Heavy- and light-chain replacements on an antibody against an AP2 domain-containing protein

This site asks an antibody to do two things at once: cover exposed aromatic and aliphatic side chains, and satisfy a group of positive charges sitting right beside them. A surface that is only greasy leaves the charges unanswered, and one that is only polar wastes the hydrophobic area. The target is an AP2 domain-containing protein from Hylemonella gracilis; AP2 domains are best known as DNA-binding folds. The binder is an antibody Fv, a heavy and a light variable domain. Everything here is computed, structures and verdicts alike: a structure prediction model's interface score, not a laboratory assay, decides how each candidate fares, and whether any of them really binds is unknown.

Target sequence: MNIHLENAFPVGKYLVSPLTRQTESGRYTAHVSIRSGRGQATHDRVLGFFPEFGTRESALQYAAVEGQRWLSQRHCNA

Starting antibody, the first parent sequence: VH: EVKLVESGGDLVKPGGSLKLSCAASGFTFSDYHMSWVRQTPDKRLEWVATILRDGSGSYYPDSVKGRFTISRDNAKNTLYLQIDSLKSEDTAIYFCARGFGSVYFDYWGQGTSVTVSS VL: DIVMTQSPATLSVTPGDRVSLSCRASQTIKDNLHWYQQKSHESPRLLIKFADELESGIPSRFSGSGSGSDFTLSINSVEPEDVGVYYCQNRYDGSVTFGGGTKLEIK

A model of the two together, with the target as the first chain:
Amino acid sequence: MNIHLENAFPVGKYLVSPLTRQTESGRYTAHVSIRSGRGQATHDRVLGFFPEFGTRESALQYAAVEGQRWLSQRHCNA
Amino acid sequence: EVKLVESGGDLVKPGGSLKLSCAASGFTFSDYHMSWVRQTPDKRLEWVATILRDGSGSYYPDSVKGRFTISRDNAKNTLYLQIDSLKSEDTAIYFCARGFGSVYFDYWGQGTSVTVSS
Amino acid sequence: DIVMTQSPATLSVTPGDRVSLSCRASQTIKDNLHWYQQKSHESPRLLIKFADELESGIPSRFSGSGSGSDFTLSINSVEPEDVGVYYCQNRYDGSVTFGGGTKLEIK
């Protein structure tokens, strides 16, 4: 399953899982699942991004980078 | 401190054009996606454009697509909105907004007023 | 596009009241719902992100709840400075959309 172990990677206490879906036009969307906690106390958040891509791999790479940035910016206070 | 200052709003006639600017300071501008959100006279908020942090992609709702062009100059910490073929329904206060991960807007400028009138 | 519907359009209250403002999405957006406050002659200010996460610097009398398609902003004891218009916003997929706003005023 794409949001579990095959594409997932840890960032601190979060598990970041890039996701993609092929659109009707044949392009690929970029989403990322960000999961925290353990067992029944887990929180799962899915974010969608504006760009679409010509390949599955490009969409997943974009989602991975943006997911890491989102976590970094979310915790970065001035 | 994060600061966003819009300018360039004016009274224009239908069919005209206008370019808005937003000067950004207090943060690393090139790390953030930026957006324009307008507020119409009835107080409704409408998103009108987003540009990715590196300028590689720009996105619009159907209502303004083809007439509005968002751009940015990361060397000058400035965001722009070119508005062409202006219509009366484009009358609004235009806010510059910093996008957090393309999800929500954590900082907004004061707005610049655009009025489209015959 | 996802339509965001806020109710009521106007809410008149007495200081100290507990109030709730409703926001409904036309389809599930999970917790991708954010709340803004706009006071007279000011720009919007982010209050709550992801349905229930209070933005830094926002008073604790504000809280949010909900997921899926039904969301609530609550103020547990309204103060006079809370007068303004409250907007919900989503960007789960596709476009960014805002609700029509709820005006909060003091009797």

Residues are numbered sequentially along each chain. On the target, strand residues R45, V46, L47, G48 and F49 lead into a loop holding F50 and P51, while a helix presents E66, R69, W70, Q73 and R74. In the starting model the heavy chain covers the helix and the loop, and the light chain covers the strand and shares the loop. Each candidate below is judged against the parent sequence of the moment.

The first candidate carries heavy R53D and heavy F100D. In the parent sequence, R53 in CDR-H2 forms a salt bridge with target E66 and lies along R69, despite their like charges. F100 in CDR-H3 packs against W70, Q73 and R74. With both replacements, the antibody is less likely to bind, by the model, so the parent sequence stands. D53 finds no lasting partner and D100 only grazes W70 and R74. Contacts from heavy D31 and Y32 to Q73 also disappear. An acidic residue facing E66 would be expected to repel it, which may be part of the loss.

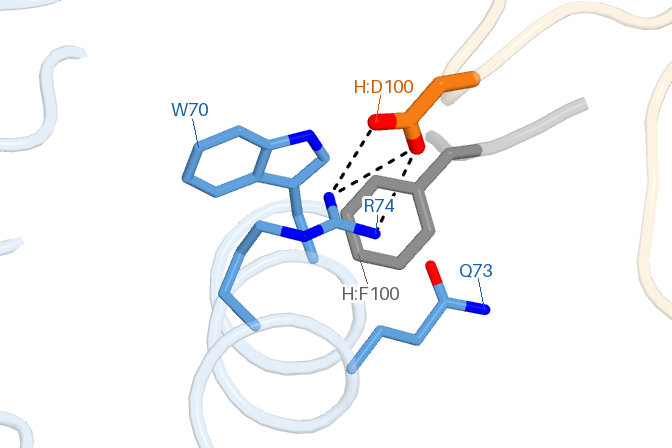
Heavy F100D near target W70, Q73 and R74, with the old side chain in gray, the new one in orange and the target's residues in blue. In every panel, a dashed line is a polar contact in that particular model; some don't hold up in repeat predictions, and the text doesn't count them.

Next come heavy V103L and light R91L. V103, in CDR-H3, packs on target L47. R91, in CDR-L3, hydrogen-bonds through its side chain to the backbone of G48 and lies against F49 and F50. Computed binding goes down by a large margin, and neither replacement is kept. L103 loses its hold on the target, while L91 still packs on F50 but gives up G48 and F49. Leucine has no polar group to replace arginine's hydrogen bond, a plausible contributor, although the two changes cannot be separated.

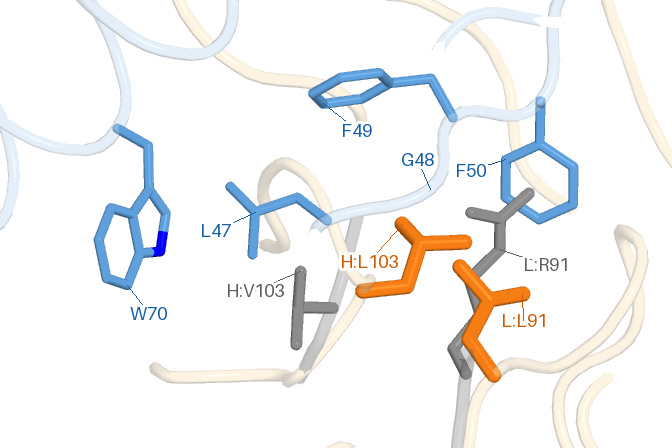
Light R91L and heavy V103L, shown with target L47, G48, F49, F50 and W70.

Three light-chain replacements follow: D31H, N32Q and V96T. D31, in CDR-L1, forms a salt bridge with target R45; its neighbour N32 hydrogen-bonds to the backbone of V46; V96, in CDR-L3, makes only slight contact with F50. The candidate is inferior by the score, and the parent sequence is retained. H31 now lightly touches D44 instead of pairing with R45. Q32 packs on V46 and moves its hydrogen bond to the backbone of G48, and T96 changes little. The lost charge pair is the obvious suspect, but the contacts do not settle the matter.

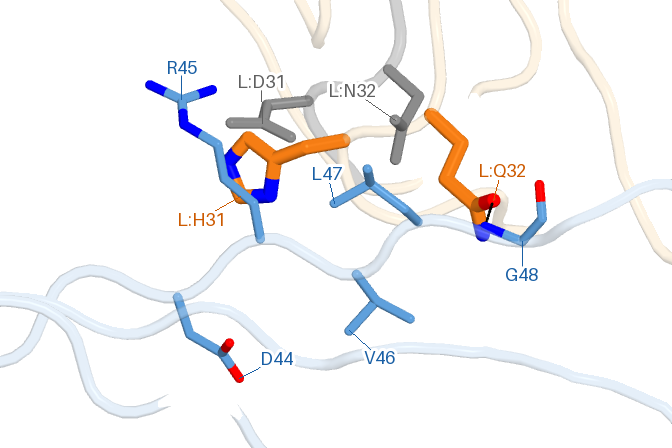
Light N32Q and D31H beside target D44, R45, V46, L47 and G48.

Another candidate combines heavy D31S with light F50L and V96A. Heavy D31, in CDR-H1, uses its backbone to hydrogen-bond to target Q73. Light F50, in CDR-L2, packs on R45, L47 and W70, and V96 again has only its slight contact with F50 of the target. By the model this version is less likely to bind, and the parent sequence does not change. Yet S31 keeps the backbone hydrogen bond, and L50 keeps all three packing partners while adding a backbone hydrogen bond to R45. Light D52 and Y92 even gain contacts, with R45 and H31. A96 loses its slight contact, but that hardly accounts for the drop, and the contacts leave it unexplained.

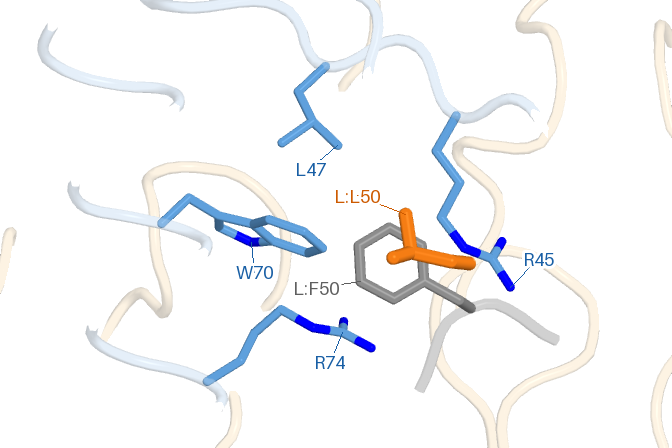
Light F50L with target R45, L47, W70 and R74.

Light F50L returns, this time with heavy F100M. The residues being replaced are the two phenylalanines already described: heavy F100 against target W70, Q73 and R74, and light F50 against R45, L47 and W70. Computed binding goes up, and both replacements pass into a new parent sequence. M100 packs on Q73 and R74 but not W70; L50 holds R45 and W70 and adds its backbone hydrogen bond to R45. Elsewhere, heavy H33 gains a hydrogen bond to E66, and light D52 a salt bridge with R45. Methionine is hydrophobic but more flexible than phenylalanine, which may let it settle beside the helix more easily, though the pair was tested only together.

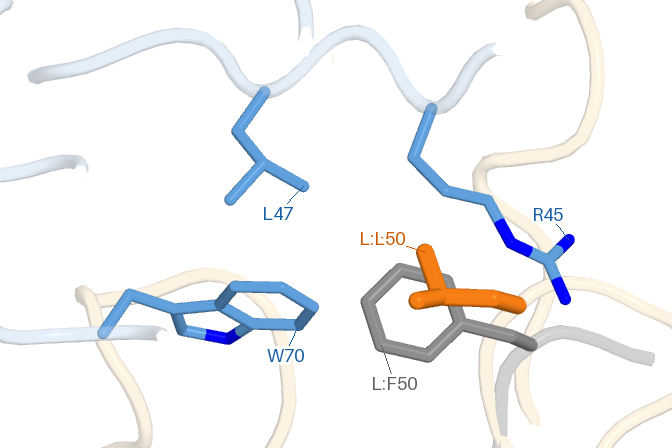
Light F50L against target R45, L47 and W70.

The next candidate replaces two heavy-chain tyrosines, Y32L and Y59T. Y32, in CDR-H1, packs on target Q73, and Y59, in CDR-H2, packs on F50 and P51. The score falls heavily, leaving the parent sequence in place. The model no longer docks the two proteins with any confidence, so there are no new contacts to interpret. Threonine lacks the aromatic ring that tyrosine offers F50 and P51, a likely part of the problem, but L32 may contribute too.

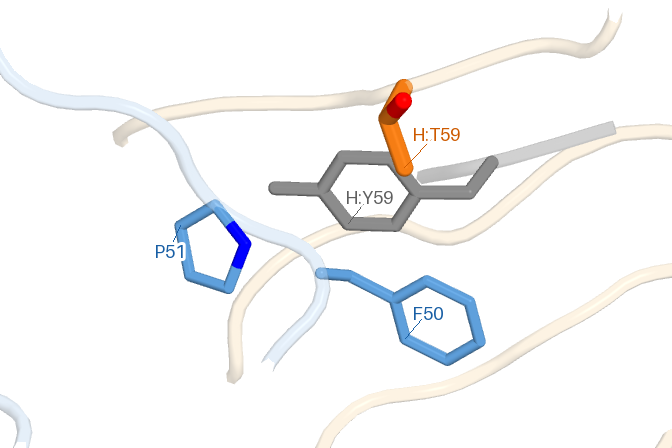
Heavy Y59T by target F50 and P51.

Heavy L52F and light L50I are tried together. Heavy L52, in CDR-H2, packs on target P51; light L50 packs on R45 and W70 and hydrogen-bonds to R45 through its backbone. This candidate is far inferior by the score, and neither replacement is carried forward. Again the predicted complex is too uncertain to read contact by contact. Phenylalanine is bulkier than leucine and may crowd the loop at P51, while isoleucine is as greasy as leucine but differently branched. Which of them matters more is open.

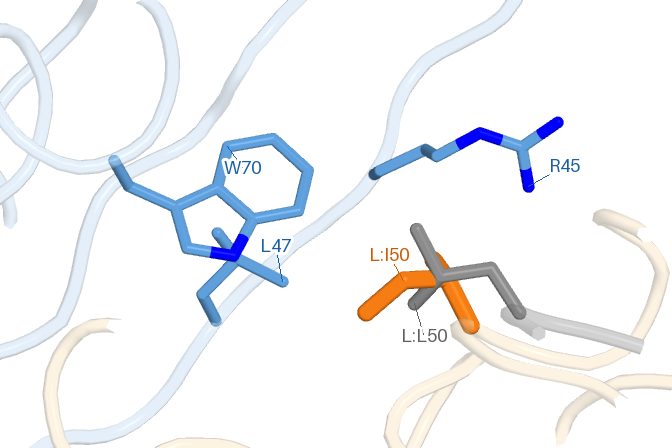
Light L50I with target R45, L47 and W70.

Heavy position 52 is revisited with L52V, alongside light R91G. The leucine still packs on target P51, and the arginine still hydrogen-bonds to the backbone of G48 and packs on F49 and F50. By the model, the result is much less likely to bind, so the parent sequence holds. No trustworthy placement emerges here either. Glycine has no side chain with which to reach G48, F49 or F50, so the loss of arginine is a reasonable suspect, with the smaller valine a possible accomplice.

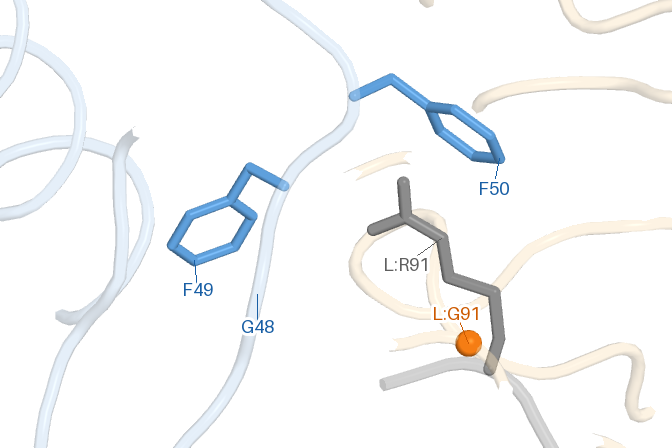
Light R91G near target G48, F49 and F50.

Now heavy Y104W is paired with light D52V. Y104, in CDR-H3, only brushes target W70 and R74, whereas D52, in CDR-L2, holds a salt bridge with R45. Computed binding drops sharply, and the parent sequence survives. W104 does pack on W70, but V52 barely reaches R45. Heavy H33 loses its hydrogen bond to E66, M100 loses R74, and light Y92 loses V46. Valine carries no charge to pair with R45, which may outweigh the added aromatic contact.

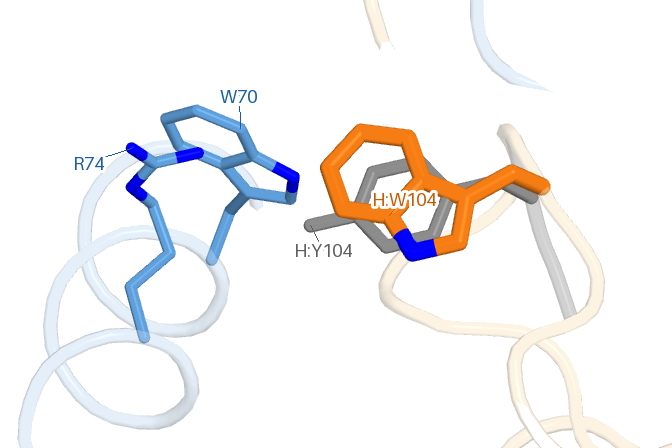
Heavy Y104W, drawn with target W70 and R74.

Two light-chain replacements come next, E53Q and R91L. E53, in CDR-L2, forms salt bridges with target R45 and R74, and R91 has its usual hydrogen bond to the G48 backbone and its packing on F49 and F50. The outcome is a large loss by the score, with no change to the parent sequence. Q53 merely packs on R45, and L91 keeps only F50. Light V96 picks up packing on F50 while Y92 lets go of V46. Neutral glutamine cannot form a salt bridge, and leucine cannot form arginine's hydrogen bond, so both probably cost something.

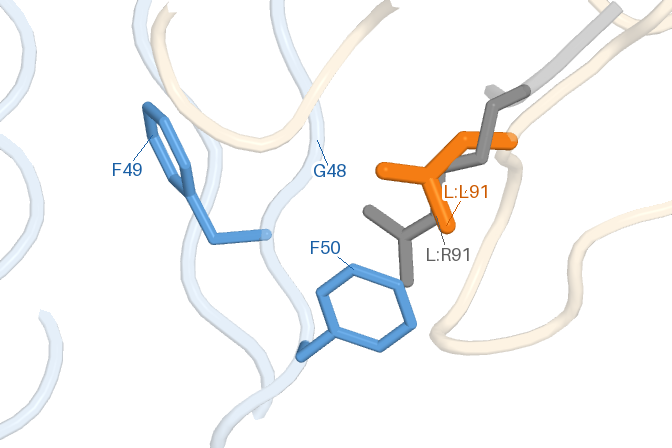
Light R91L alongside target G48, F49 and F50.

Heavy Y32L reappears, now with heavy R98Y. Y32 packs on target Q73; R98, in CDR-H3, has only a faint contact with N77. The pair is far less likely to bind, by the model, and is set aside. L32 now just skims Q73, Y98 has no stable contact, and V103 comes away from L47. Leucine offers less surface than tyrosine and no polar group, which may weaken its hold on Q73, but the fall is larger than these few changes readily explain.

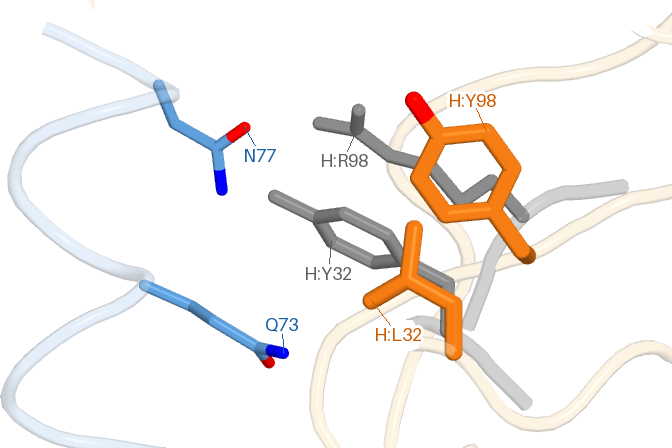
Heavy Y32L and R98Y with target Q73 and N77.

The following candidate carries heavy L52I and R53N with light N32S. Heavy L52 packs on target P51, R53 pairs with E66 and lies along R69, and light N32 hydrogen-bonds to the backbone of V46. Computed binding goes down steeply, and the parent sequence remains. I52 still packs on P51, but N53 only touches R69 lightly and S32 has no steady contact. Heavy M100 and Y104 both gain packing on W70, without rescuing the score. Asparagine is uncharged and cannot replace the salt bridge with E66, a likely share of the cost.

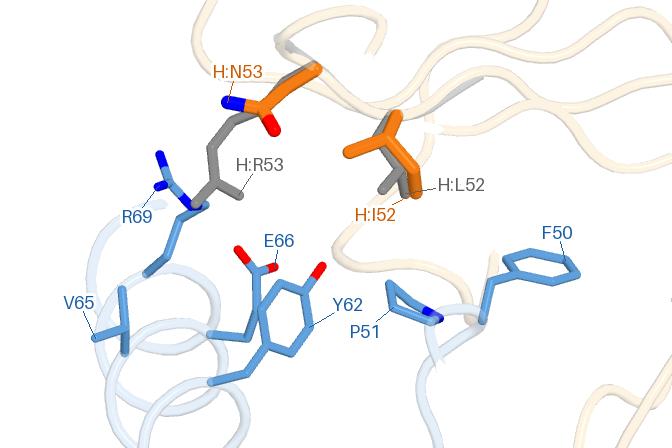
Heavy R53N and L52I around target F50, P51, Y62, V65, E66 and R69.

Heavy R98K and light V96Y make up the next candidate. R98 has its faint contact with target N77, and V96 has its slight one with F50. This version is superior by the score and becomes the parent sequence, with both replacements included. K98 does no more at N77 than arginine did, while Y96 now packs on F50. Heavy V103 gains W70 and light D31 adds packing to its salt bridge with R45, though heavy H33 loses E66 and light R91 loses F49. Tyrosine's aromatic ring suits a phenylalanine neighbour, which may explain the gain, but R98K was never separated from it.

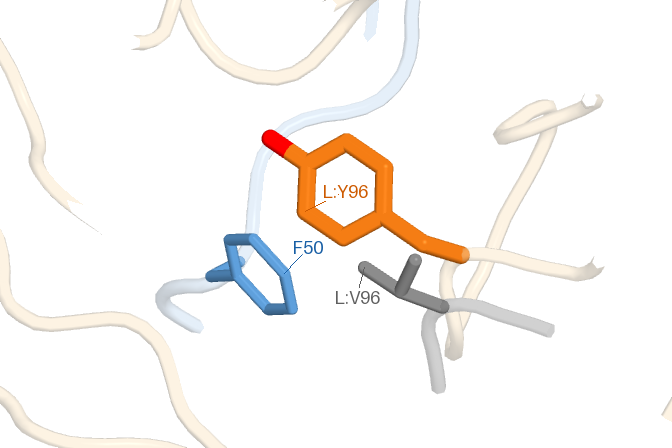
Light V96Y beside target F50.

Heavy V103T is then joined to light D31R. V103 packs on target L47 and W70; light D31 both packs on R45 and forms a salt bridge with it. The candidate is less likely to bind, by the model, and the parent sequence keeps its place. T103 stays on L47 but loses W70, and R31 turns to a light contact with D44. Threonine is more polar than valine and perhaps less at home against W70. The charge reversal at light 31 cannot be judged from this pairing.

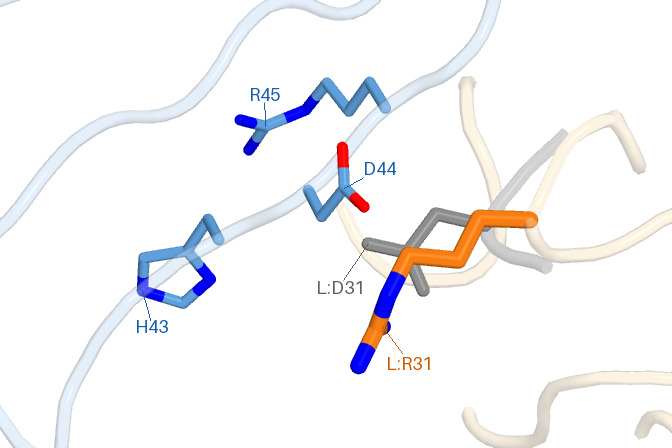
Light D31R with target H43, D44 and R45.

Light D31R is tested again, with heavy K98R and light L50F. K98 has a faint contact with target N77, light D31 packs on R45 and forms a salt bridge with it, and L50 packs on R45 and W70. Computed binding goes up, and all three replacements enter the parent sequence, two of them restoring the starting residues, heavy R98 and light F50. R98 now hydrogen-bonds to N77, F50 packs on R45, L47 and W70, and R31 touches H43 and D44 only lightly. Heavy D31 gains a salt bridge with R69, H33 regains E66 and M100 gains W70, which together may outweigh the lost pairings of light D31 with R45 and light E53 with R74. Phenylalanine's larger greasy surface probably helps it span L47 and W70, but the individual contributions are not resolved.

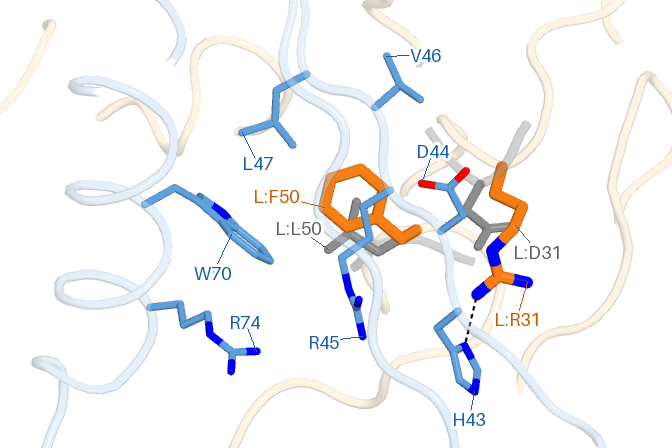
Light L50F and D31R among target H43, D44, R45, V46, L47, W70 and R74.

Heavy Y59T comes back, accompanied by heavy Y107H. In this parent sequence Y59 packs on target F50, and Y107, in CDR-H3, packs on N77. The score collapses, and the parent sequence is untouched. The model cannot settle on a dependable complex. As before, losing the aromatic ring next to F50 is a sensible explanation, with the effect of Y107H unknown.

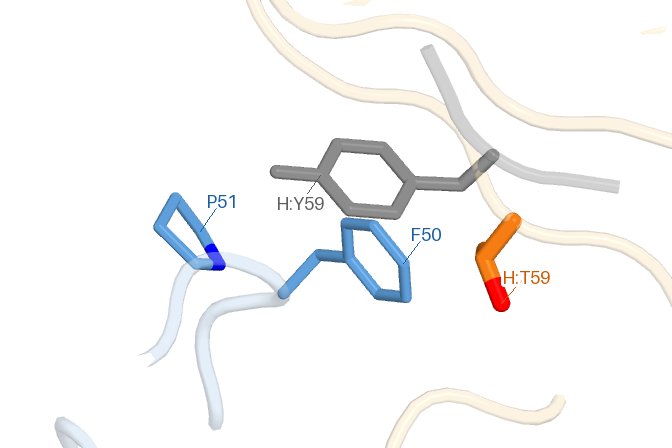
Heavy Y59T by target F50 and P51, seen in the later parent sequence.

A three-part candidate follows: heavy G101E, light Y92H and light G94E. Heavy G101, in CDR-H3, lies lightly against target L47, G48, F49 and W70. Light Y92, in CDR-L3, packs on H31 and V46 and shares a backbone-to-backbone hydrogen bond with G48, while G94 just meets F50. By the model, binding becomes far less likely, and nothing is carried forward. The predicted arrangement dissolves into uncertainty. A large, charged glutamate in the space of a glycine, among mostly hydrophobic neighbours, is a poor match on general grounds, and this applies to both glycine positions.

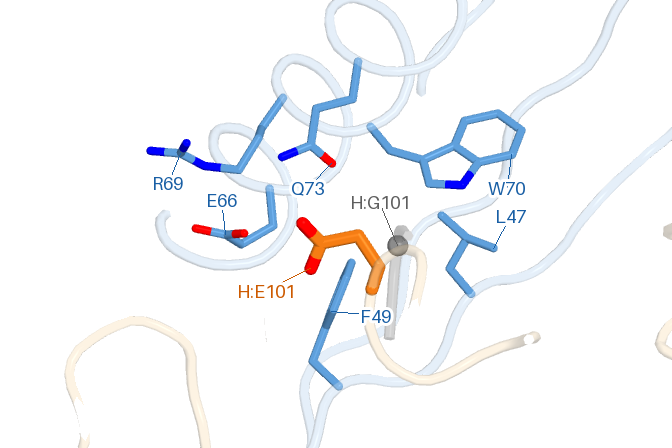
Heavy G101E with target L47, F49, E66, R69, W70 and Q73.

Light R91T and G94D are also tried together. R91 hydrogen-bonds to the backbone of target G48 and packs on F50, and G94 has its slight contact with F50. The candidate is far inferior by the score, so the parent sequence is kept. Once more there is no reliable pose to inspect. Threonine is much shorter than arginine and probably cannot cover both G48 and F50, while D94 brings charge to a greasy spot.

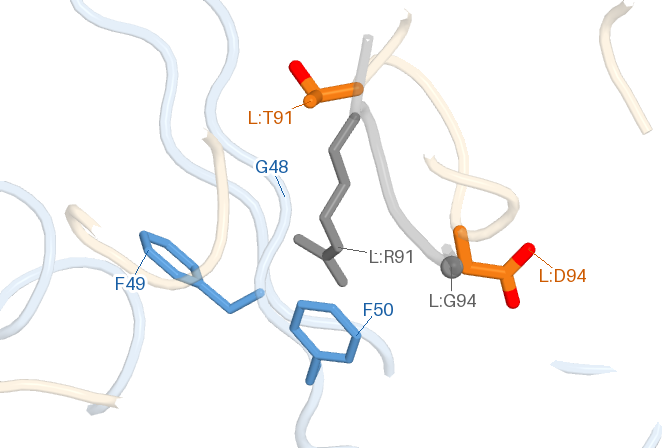
Light R91T and G94D near target G48, F49 and F50.

The best design is therefore the parent sequence set by the candidate with heavy K98R, light D31R and light L50F. It differs from the starting antibody at three positions, heavy F100M, light D31R and light V96Y, and is far superior to it by the score, with a confidently predicted interface.

Best design: VH: EVKLVESGGDLVKPGGSLKLSCAASGFTFSDYHMSWVRQTPDKRLEWVATILRDGSGSYYPDSVKGRFTISRDNAKNTLYLQIDSLKSEDTAIYFCARGMGSVYFDYWGQGTSVTVSS VL: DIVMTQSPATLSVTPGDRVSLSCRASQTIKRNLHWYQQKSHESPRLLIKFADELESGIPSRFSGSGSGSDFTLSINSVEPEDVGVYYCQNRYDGSYTFGGGTKLEIK

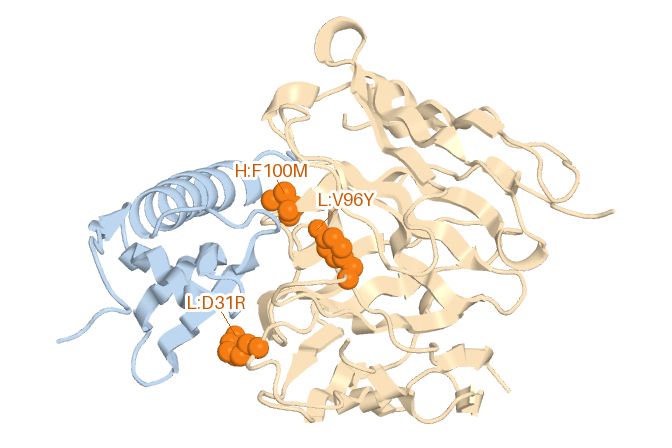
The whole final complex, with the target in pale blue, the binder in pale orange and the side chains that differ from the start as orange spheres.

What this target wants, as far as the predictions go, is a greasy, partly aromatic surface with well-placed charges around it. Around target F50 and P51, they favor tyrosine at heavy 59, leucine at heavy 52 and an aromatic residue at light 96. Threonine at heavy 59 fails badly with two different partners, and phenylalanine, valine and isoleucine at heavy 52 all sit in candidates that fall far. Light R91 is the most consistent position: leucine, glycine and threonine all accompany large losses, so a long side chain able to reach the G48 backbone and cover F50 looks valuable.

Along the helix, the predictions favor arginine at heavy 53 to pair with E66, tyrosine at heavy 32 against Q73, and a hydrophobic residue at heavy 100, where methionine appears in a gain and aspartate in a loss. Valine at heavy 103 seems preferable to leucine or threonine. By the strand, acidic residues at light 52 and 53 suit R45, and asparagine at light 32 suits the V46 backbone. Light 50 should be hydrophobic; phenylalanine is in the best design, leucine has mixed results and isoleucine does poorly. Light 31 is ambiguous, since arginine there appears in both a loss and a gain.

What to avoid is acid facing E66, loss of the charges that answer R45, and bulk or charge in place of the glycines at heavy 101 and light 94. Every candidate combined replacements, so these are patterns across combinations, not the measured worth of any single residue.